# Nanobody replacements against a BrnT family toxin

The target was a BrnT family toxin from Actinomycetes.

Target sequence: MGSPADAEFLEIDERNELHITKHGITAAELEQVFENYPVWAPNRRGRTATYLMVGRTFGGRPVIAAVFYDEMRRVVRPISVRECTQAEINKWL

Starting nanobody, numbered sequentially along the chain: QVQLVESGGGLVQPGRSLRLSCAASGYSIRLKVMAWYRQAPGKQRELVASISLTGRAKYADSVKGRFTISRDNGKNTVYLQMNSLKPEDTAVYYCNVYWDDYWGQGTQVTVSS

In silico complex, binder last:
Amino acid sequence: MGSPADAEFLEIDERNELHITKHGITAAELEQVFENYPVWAPNRRGRTATYLMVGRTFGGRPVIAAVFYDEMRRVVRPISVRECTQAEINKWL
Amino acid sequence: QVQLVESGGGLVQPGRSLRLSCAASGYSIRLKVMAWYRQAPGKQRELVASISLTGRAKYADSVKGRFTISRDNGKNTVYLQMNSLKPEDTAVYYCNVYWDDYWGQGTQVTVSS
Repeated sequence: MGSPADAEFLEIDERNELHITKHGITAAELEQVFENYPVWAPNRRGRTATYLMVGRTFGGRPVIAAVFYDEMRRVVRPISVRECTQAEINKWL
Repeated sequence: QVQLVESGGGLVQPGRSLRLSCAASGYSIRLKVMAWYRQAPGKQRELVASISLTGRAKYADSVKGRFTISRDNGKNTVYLQMNSLKPEDTAVYYCNVYWDDYWGQGTQVTVSS
């Protein structure tokens, strides 16, 4: 099973855009996190092929996202996105 | 109705340029990774170039430095600028959402003396 660190792109399911961006993190900022060498971890609460993506926008904004990794397409698709808590910053960043 | 329409192909001599366009209607490309593919007779369809939702591009090795993918979300259109064309670039060119199942008719590019 491939790793999301091998992903080529991030895509956003149009049906989930409002849910994903409801905490003020834009689609463009989320792509920045993906491109800014994020930390990847298994999402132990999630389904198979679900991971955590933790990183910063180019402006430094700390973000944690649950993502689905489509190994065949090498694409990650965010499920939920928010800013990190301070504990998460300390743990991952 | 939802369509992706490729255009701009033709017959050109080696070393010349073509610009392909892919216009979407009934469908927004804004949040999509878009790509150009090509298929020569008897061969499998291959990825040529892809472009992220914010405009970051990637290219097949065989076209790097010669082809440029771009997007204009305001016009709902993706482009492929093809410079220094070679006979091996001869193919039907398709645009699509990255690895999606929907395919249009494509546009023929033929590079020949």

All structures and binding outcomes here are computer predictions, not measurements.

## Candidate 1: T54G

The starting binder served as the template, the best design so far. Its CDR2 residue Thr54 lay against the target's Ala28 and Glu31, hydrogen-bonding to the latter. T54G left the predicted grip about as it was, and the template was kept. Glycine only grazed Glu31, suggesting that the threonine's contacts were dispensable.

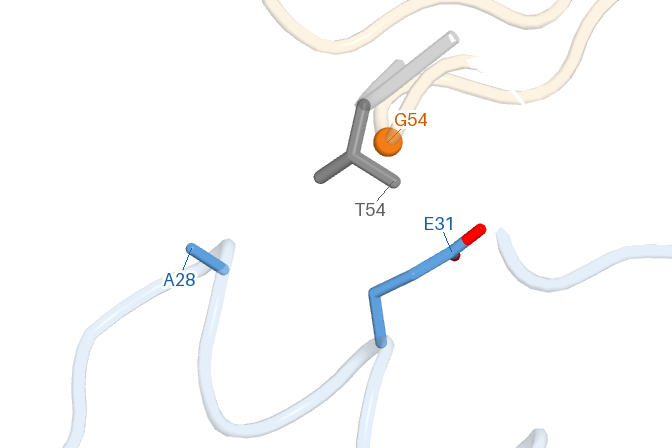
T54G near target Ala28 and Glu31, with the old side chain gray, the new one orange and target residues blue. Each close-up shows one of several predicted models, with close polar atoms joined by dashes; a bond that most other predictions lack is treated as absent in the text.

## Candidate 2: L31H

The binder's Leu31, in CDR1, rested against target Ile12, Glu14 and Glu17. The prediction for L31H was far worse. No reliable binding arrangement emerged; a polar, rigid imidazole may have fitted poorly where leucine met the hydrophobic Ile12.

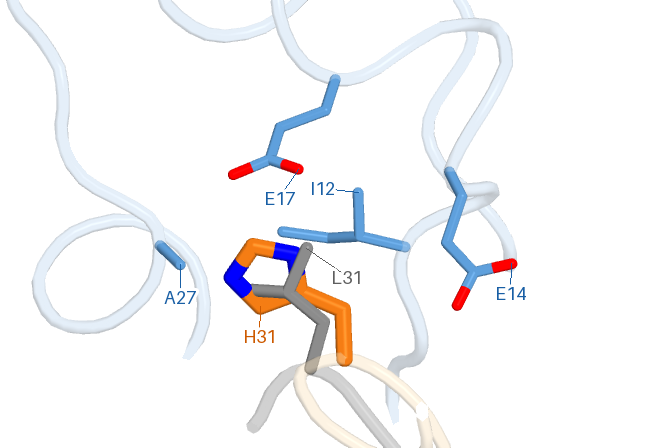
L31H with target Ile12, Glu14, Glu17 and Ala27.

## Candidate 3: R56Y

In CDR2, the binder's Arg56 formed a salt bridge with target Glu35. By the model's reckoning, R56Y gave a far weaker binder than the template. The complex could not be modelled with confidence, perhaps because this version of the interface depended on the charge pair.

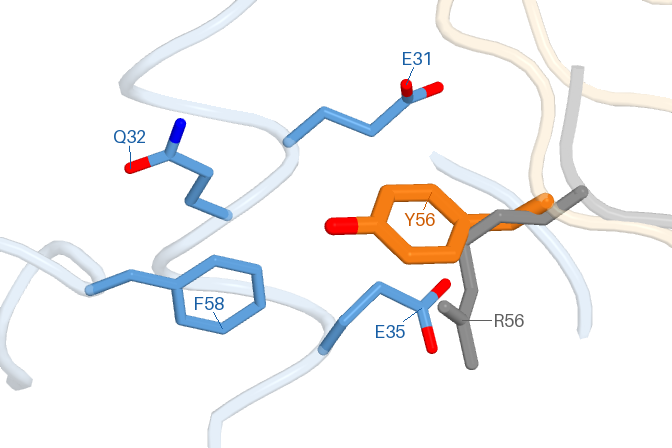
R56Y with target Glu31, Gln32, Glu35 and Phe58.

## Candidate 4: V33I and L53F

The binder's Val33 (CDR1) touched target Phe9, while Leu53 (CDR2) met target Leu10 and Ala27. Introducing V33I and L53F raised predicted binding greatly, and this candidate became the template.

Both residues kept the old contacts, Ile33 adding the target's Glu11 and Val75, and Phe53 its Ile12 and Glu31. Elsewhere, binder Lys58 settled against target Glu8 and binder Trp99 reached target Met72, although binder Tyr98 lost a backbone hydrogen bond to target Arg73. The larger hydrophobic side chains probably filled the interface better, but their contributions could not be separated.

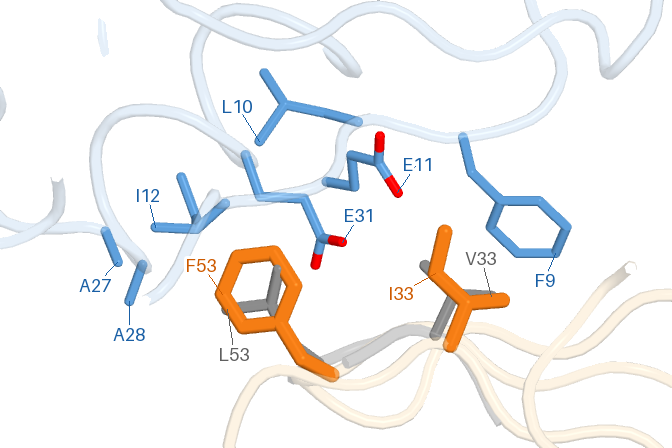
V33I and L53F with target Phe9, Leu10, Glu11, Ile12, Ala27, Ala28 and Glu31.

## Candidate 5: K32Y and K58I

The binder's Lys32 (CDR1) merely brushed target Glu14, whereas Lys58 (CDR2) lay along target Glu8 and Phe9, forming a salt bridge with Glu8. With K32Y and K58I swapped in, the binder ended up far weaker in the model.

Tyr32 met target Asp13 and Glu14, hydrogen-bonding to the latter. Ile58 kept both neighbors but not the salt bridge, and the hydrogen bond from binder Ser52 to target Glu31 disappeared. Removing two positive charges beside acidic residues may have outweighed the new contacts.

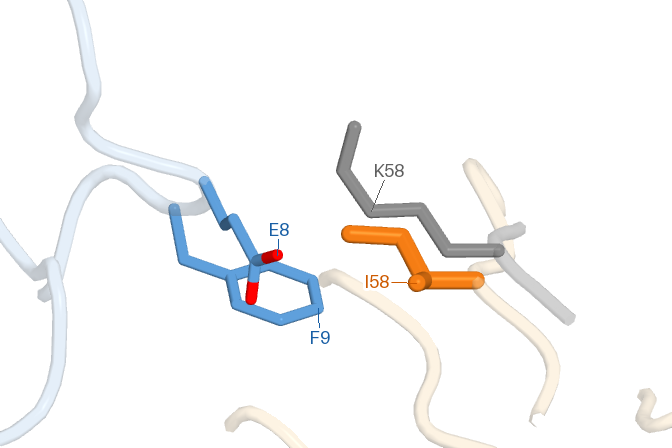
K58I with target Glu8 and Phe9.

## Candidate 6: S50F and K58V

The binder's Ser50 and Lys58, both in CDR2, touched target Phe9, with Lys58 also pairing with Glu8. S50F and K58V together loosened the predicted grip severely, leaving no dependable model of the complex. Crowding of Phe9 by the new ring, loss of the lysine, or both could have been responsible.

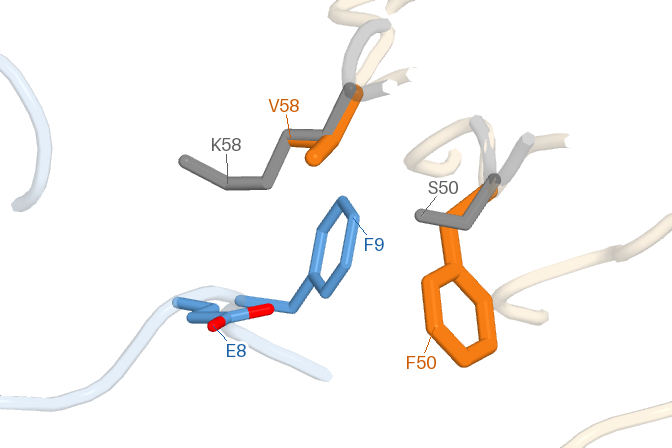
S50F and K58V with target Glu8 and Phe9.

## Candidate 7: R56I

The binder's Arg56 still held its salt bridge to target Glu35. For R56I, the computed verdict was no real difference, and the template stayed. Ile56 lay against target Glu31 and Glu35, while binder Tyr98 gained a hydrogen bond to the backbone of target Arg73 and binder Leu31 lost touch with target Ile12. In this template, nonpolar contact could apparently substitute for the charge pair.

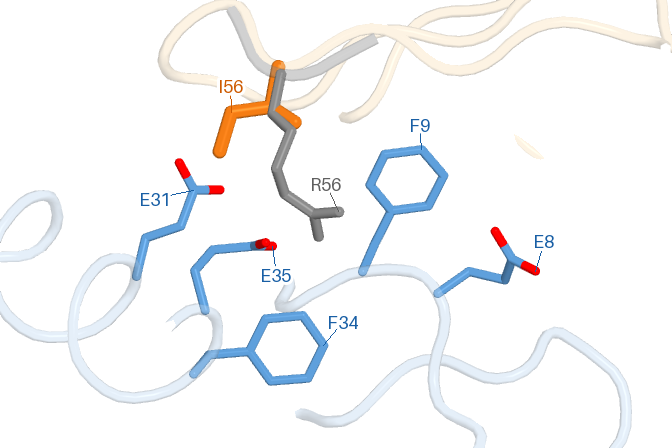
R56I with target Glu8, Phe9, Glu31, Phe34 and Glu35.

## Candidate 8: D100G

The binder's Asp100, in CDR3, had no persistent contact with the target. The model judged the D100G variant a stronger binder, and it became the template. Glycine made no lasting contact either, so contacts did not explain the gain. Removing a negative charge facing an acidic target, or freeing the loop, may have helped.

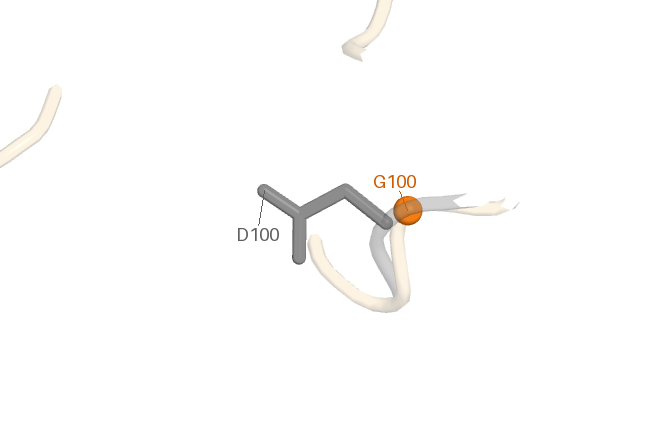
D100G, with no target residue close enough to be drawn.

## Candidate 9: K58T and W99L

The binder's Lys58 engaged target Glu8 and Phe9, and Trp99 (CDR3) covered target Met72 and Arg73. Introducing K58T and W99L lowered predicted binding sharply. Thr58 scarcely reached its neighbors and lost the salt bridge, while Leu99 retained only Arg73. A new hydrogen bond from binder Arg56 to the backbone of target Glu8 apparently could not offset two smaller side chains.

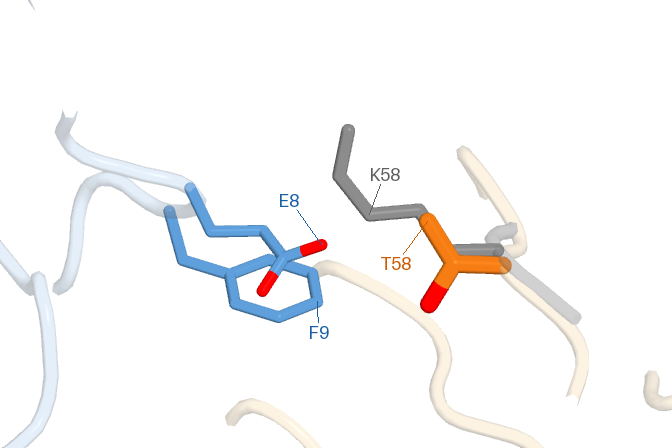
K58T with target Glu8 and Phe9.

## Candidate 10: R30H

In CDR1, the binder's Arg30 formed a salt bridge with target Glu17. Swapping in R30H left a binder predicted to be weaker. His30 only skimmed target Glu14 and Glu17. Shorter and mostly uncharged at neutral pH, histidine probably could not sustain the pairing.

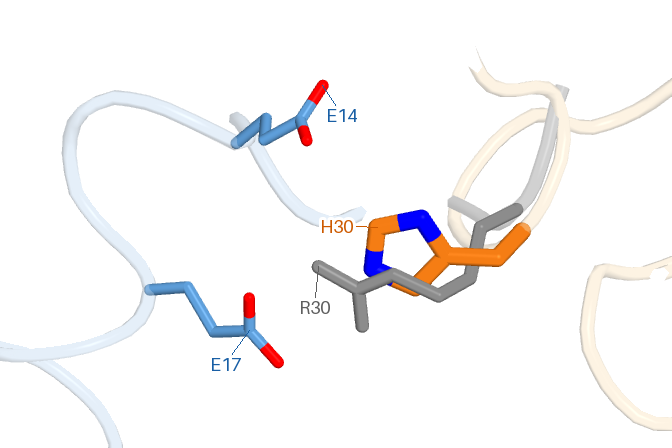
R30H with target Glu14 and Glu17.

## Candidate 11: Y98L

The binder's Tyr98, in CDR3, sat against target Phe9 and Val75. Y98L greatly loosened the modelled grip. Leu98 touched only Phe9; binder Lys58 also lost its salt bridge to target Glu8, and binder Trp99 its contact with target Met72. The aromatic ring may therefore have helped seat the surrounding interface.

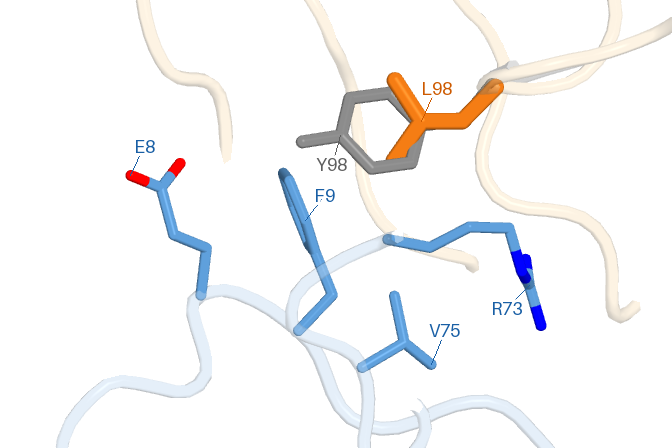
Y98L with target Glu8, Phe9, Arg73 and Val75.

## Candidate 12: R56Y

In the template now carrying V33I, L53F and D100G, Arg56 touched target Glu31 and formed its salt bridge with Glu35. The prediction for R56Y was better, and it was carried forward.

Tyr56 lay across both glutamates. Binder Leu31 reached target Asp13, and hydrogen bonds involving backbone atoms linked binder Thr54 to target Glu31 and binder Tyr98 to target Arg73. Binder Ile33 lost target Val75, and Lys58 its salt bridge. The same replacement had fared far worse in the starting binder, so the intervening changes probably supplied enough support for a ring to replace the charge.

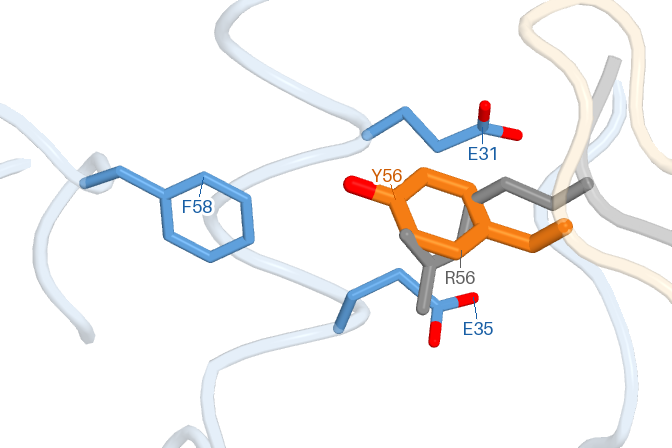
R56Y with target Glu31, Glu35 and Phe58.

## Candidate 13: K58V and W99Q

The binder's Lys58 still lay along target Glu8 and Phe9, and Trp99 against target Met72 and Arg73. By the model's reckoning, K58V with W99Q gave a far weaker binder, with no convincing bound arrangement. Both replacements plausibly removed contact surface, but neither could be singled out.

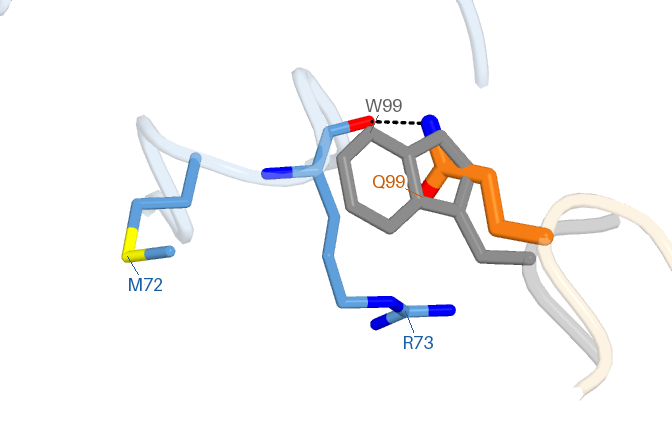
W99Q with target Met72 and Arg73.

## Candidate 14: Y98V

The binder's Tyr98 now touched target Phe9 and Val75 and hydrogen-bonded to the backbone of Arg73. Introducing Y98V lowered predicted binding steeply, and the complex became uncertain. Like leucine, valine lacked both ring and hydroxyl, and was probably too small to span these partners.

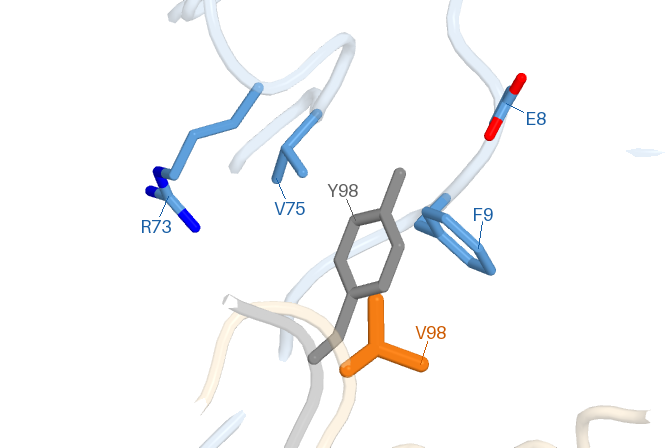
Y98V with target Glu8, Phe9, Arg73 and Val75.

## Candidate 15: Y56R and Y98V

The binder's Tyr56 covered target Glu31 and Glu35, while Tyr98 joined target Phe9, Val75 and Arg73. With Y56R and Y98V swapped in, the binder came out far weaker in the model. Arg56 touched target Glu35 and Phe58 without a salt bridge, Val98 kept only Phe9, and binder Leu31, Ser52 and Thr54 lost contacts. Restoring arginine did not rescue Y98V, which had been costly alone.

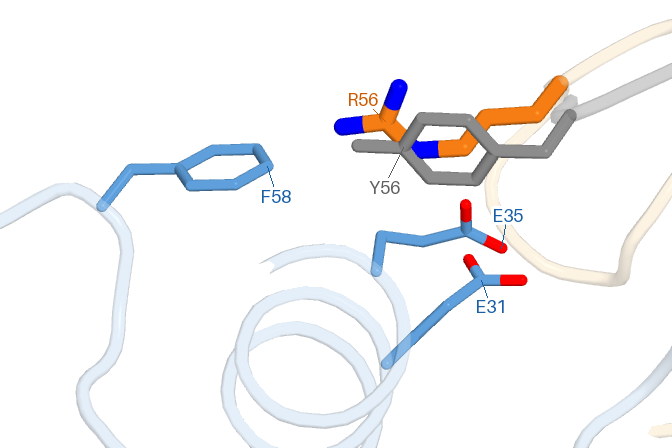
Y56R with target Glu31, Glu35 and Phe58.

## Candidate 16: K58T

The binder's Lys58 rested along target Glu8 and Phe9, now without a salt bridge. K58T alone loosened the predicted grip drastically, and no trustworthy arrangement was found. Lysine's long chain, or its general attraction to an acidic surface, seemed to matter beyond any one ion pair. That fitted the earlier candidates with shorter, uncharged residues here.

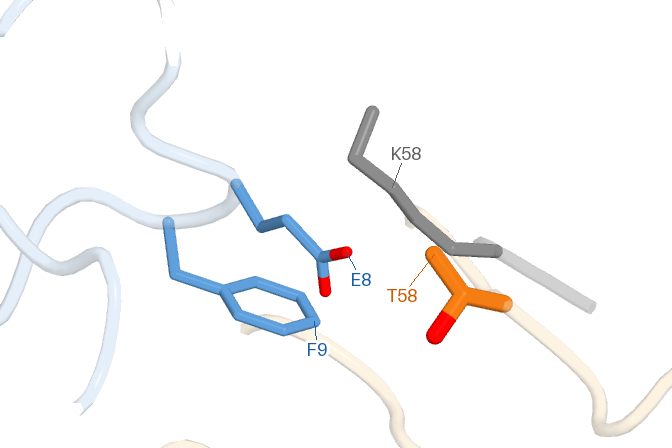
K58T with target Glu8 and Phe9.

## Candidate 17: F53E and Y98F

The binder's Phe53 nestled among target Leu10, Ile12, Ala27 and Glu31, and Tyr98 held target Phe9, Val75 and Arg73. The computed verdict on F53E with Y98F was far worse, and the binder could not be placed reliably. A carboxylate in a largely hydrophobic patch beside Glu31 was a likely cause, though the lost tyrosine hydroxyl may also have counted.

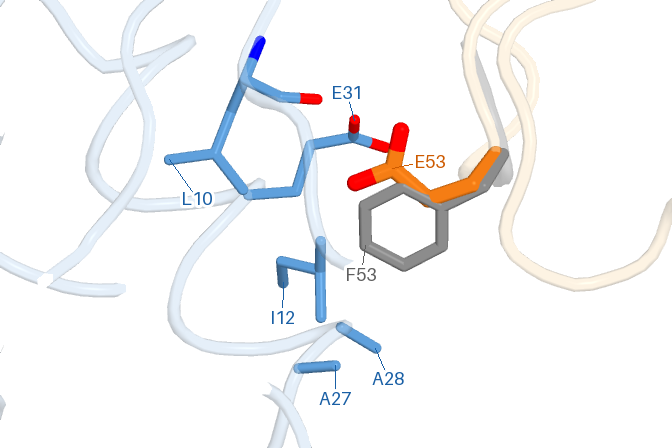
F53E laid onto the earlier design's pose, with target Leu10, Ile12, Ala27, Ala28 and Glu31.

## What this target wants from a binder

The best design was candidate 12, carrying V33I, L53F, R56Y and D100G. Its interface was modelled confidently, and its predicted binding was far better than the starting binder's.

Final sequence: QVQLVESGGGLVQPGRSLRLSCAASGYSIRLKIMAWYRQAPGKQRELVASISFTGYAKYADSVKGRFTISRDNGKNTVYLQMNSLKPEDTAVYYCNVYWGDYWGQGTQVTVSS

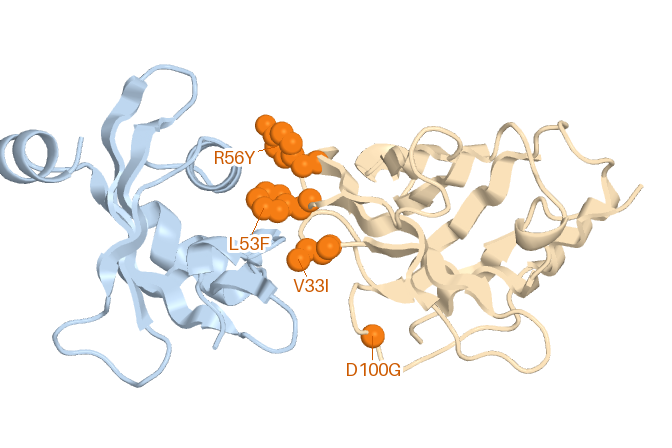
The final complex, with the target pale blue, the binder pale orange and side chains differing from the start as orange spheres.

The predictions favored hydrophobic contact bordered by long, positive side chains. Target Phe9 was the hub, surrounded by binder Ile33, Ser50, Ser52, Lys58 and Tyr98. Tyrosine at binder position 98 and lysine at 58 appeared especially important, as did Leu31 beside target Ile12, while Arg30 suited target Glu17. Ile33 and Phe53 were favored as a pair, and Trp99 covered target Met72 and Arg73, although it was never replaced alone.

Binder position 54 tolerated glycine, and position 100 did better with glycine than aspartate. Position 56 depended on context, favoring tyrosine only after other improvements. The predictions argued against histidine at 30 or 31, aliphatic residues at 98, short uncharged residues at 58 and, less certainly, bulk at 50 or an acid at 53.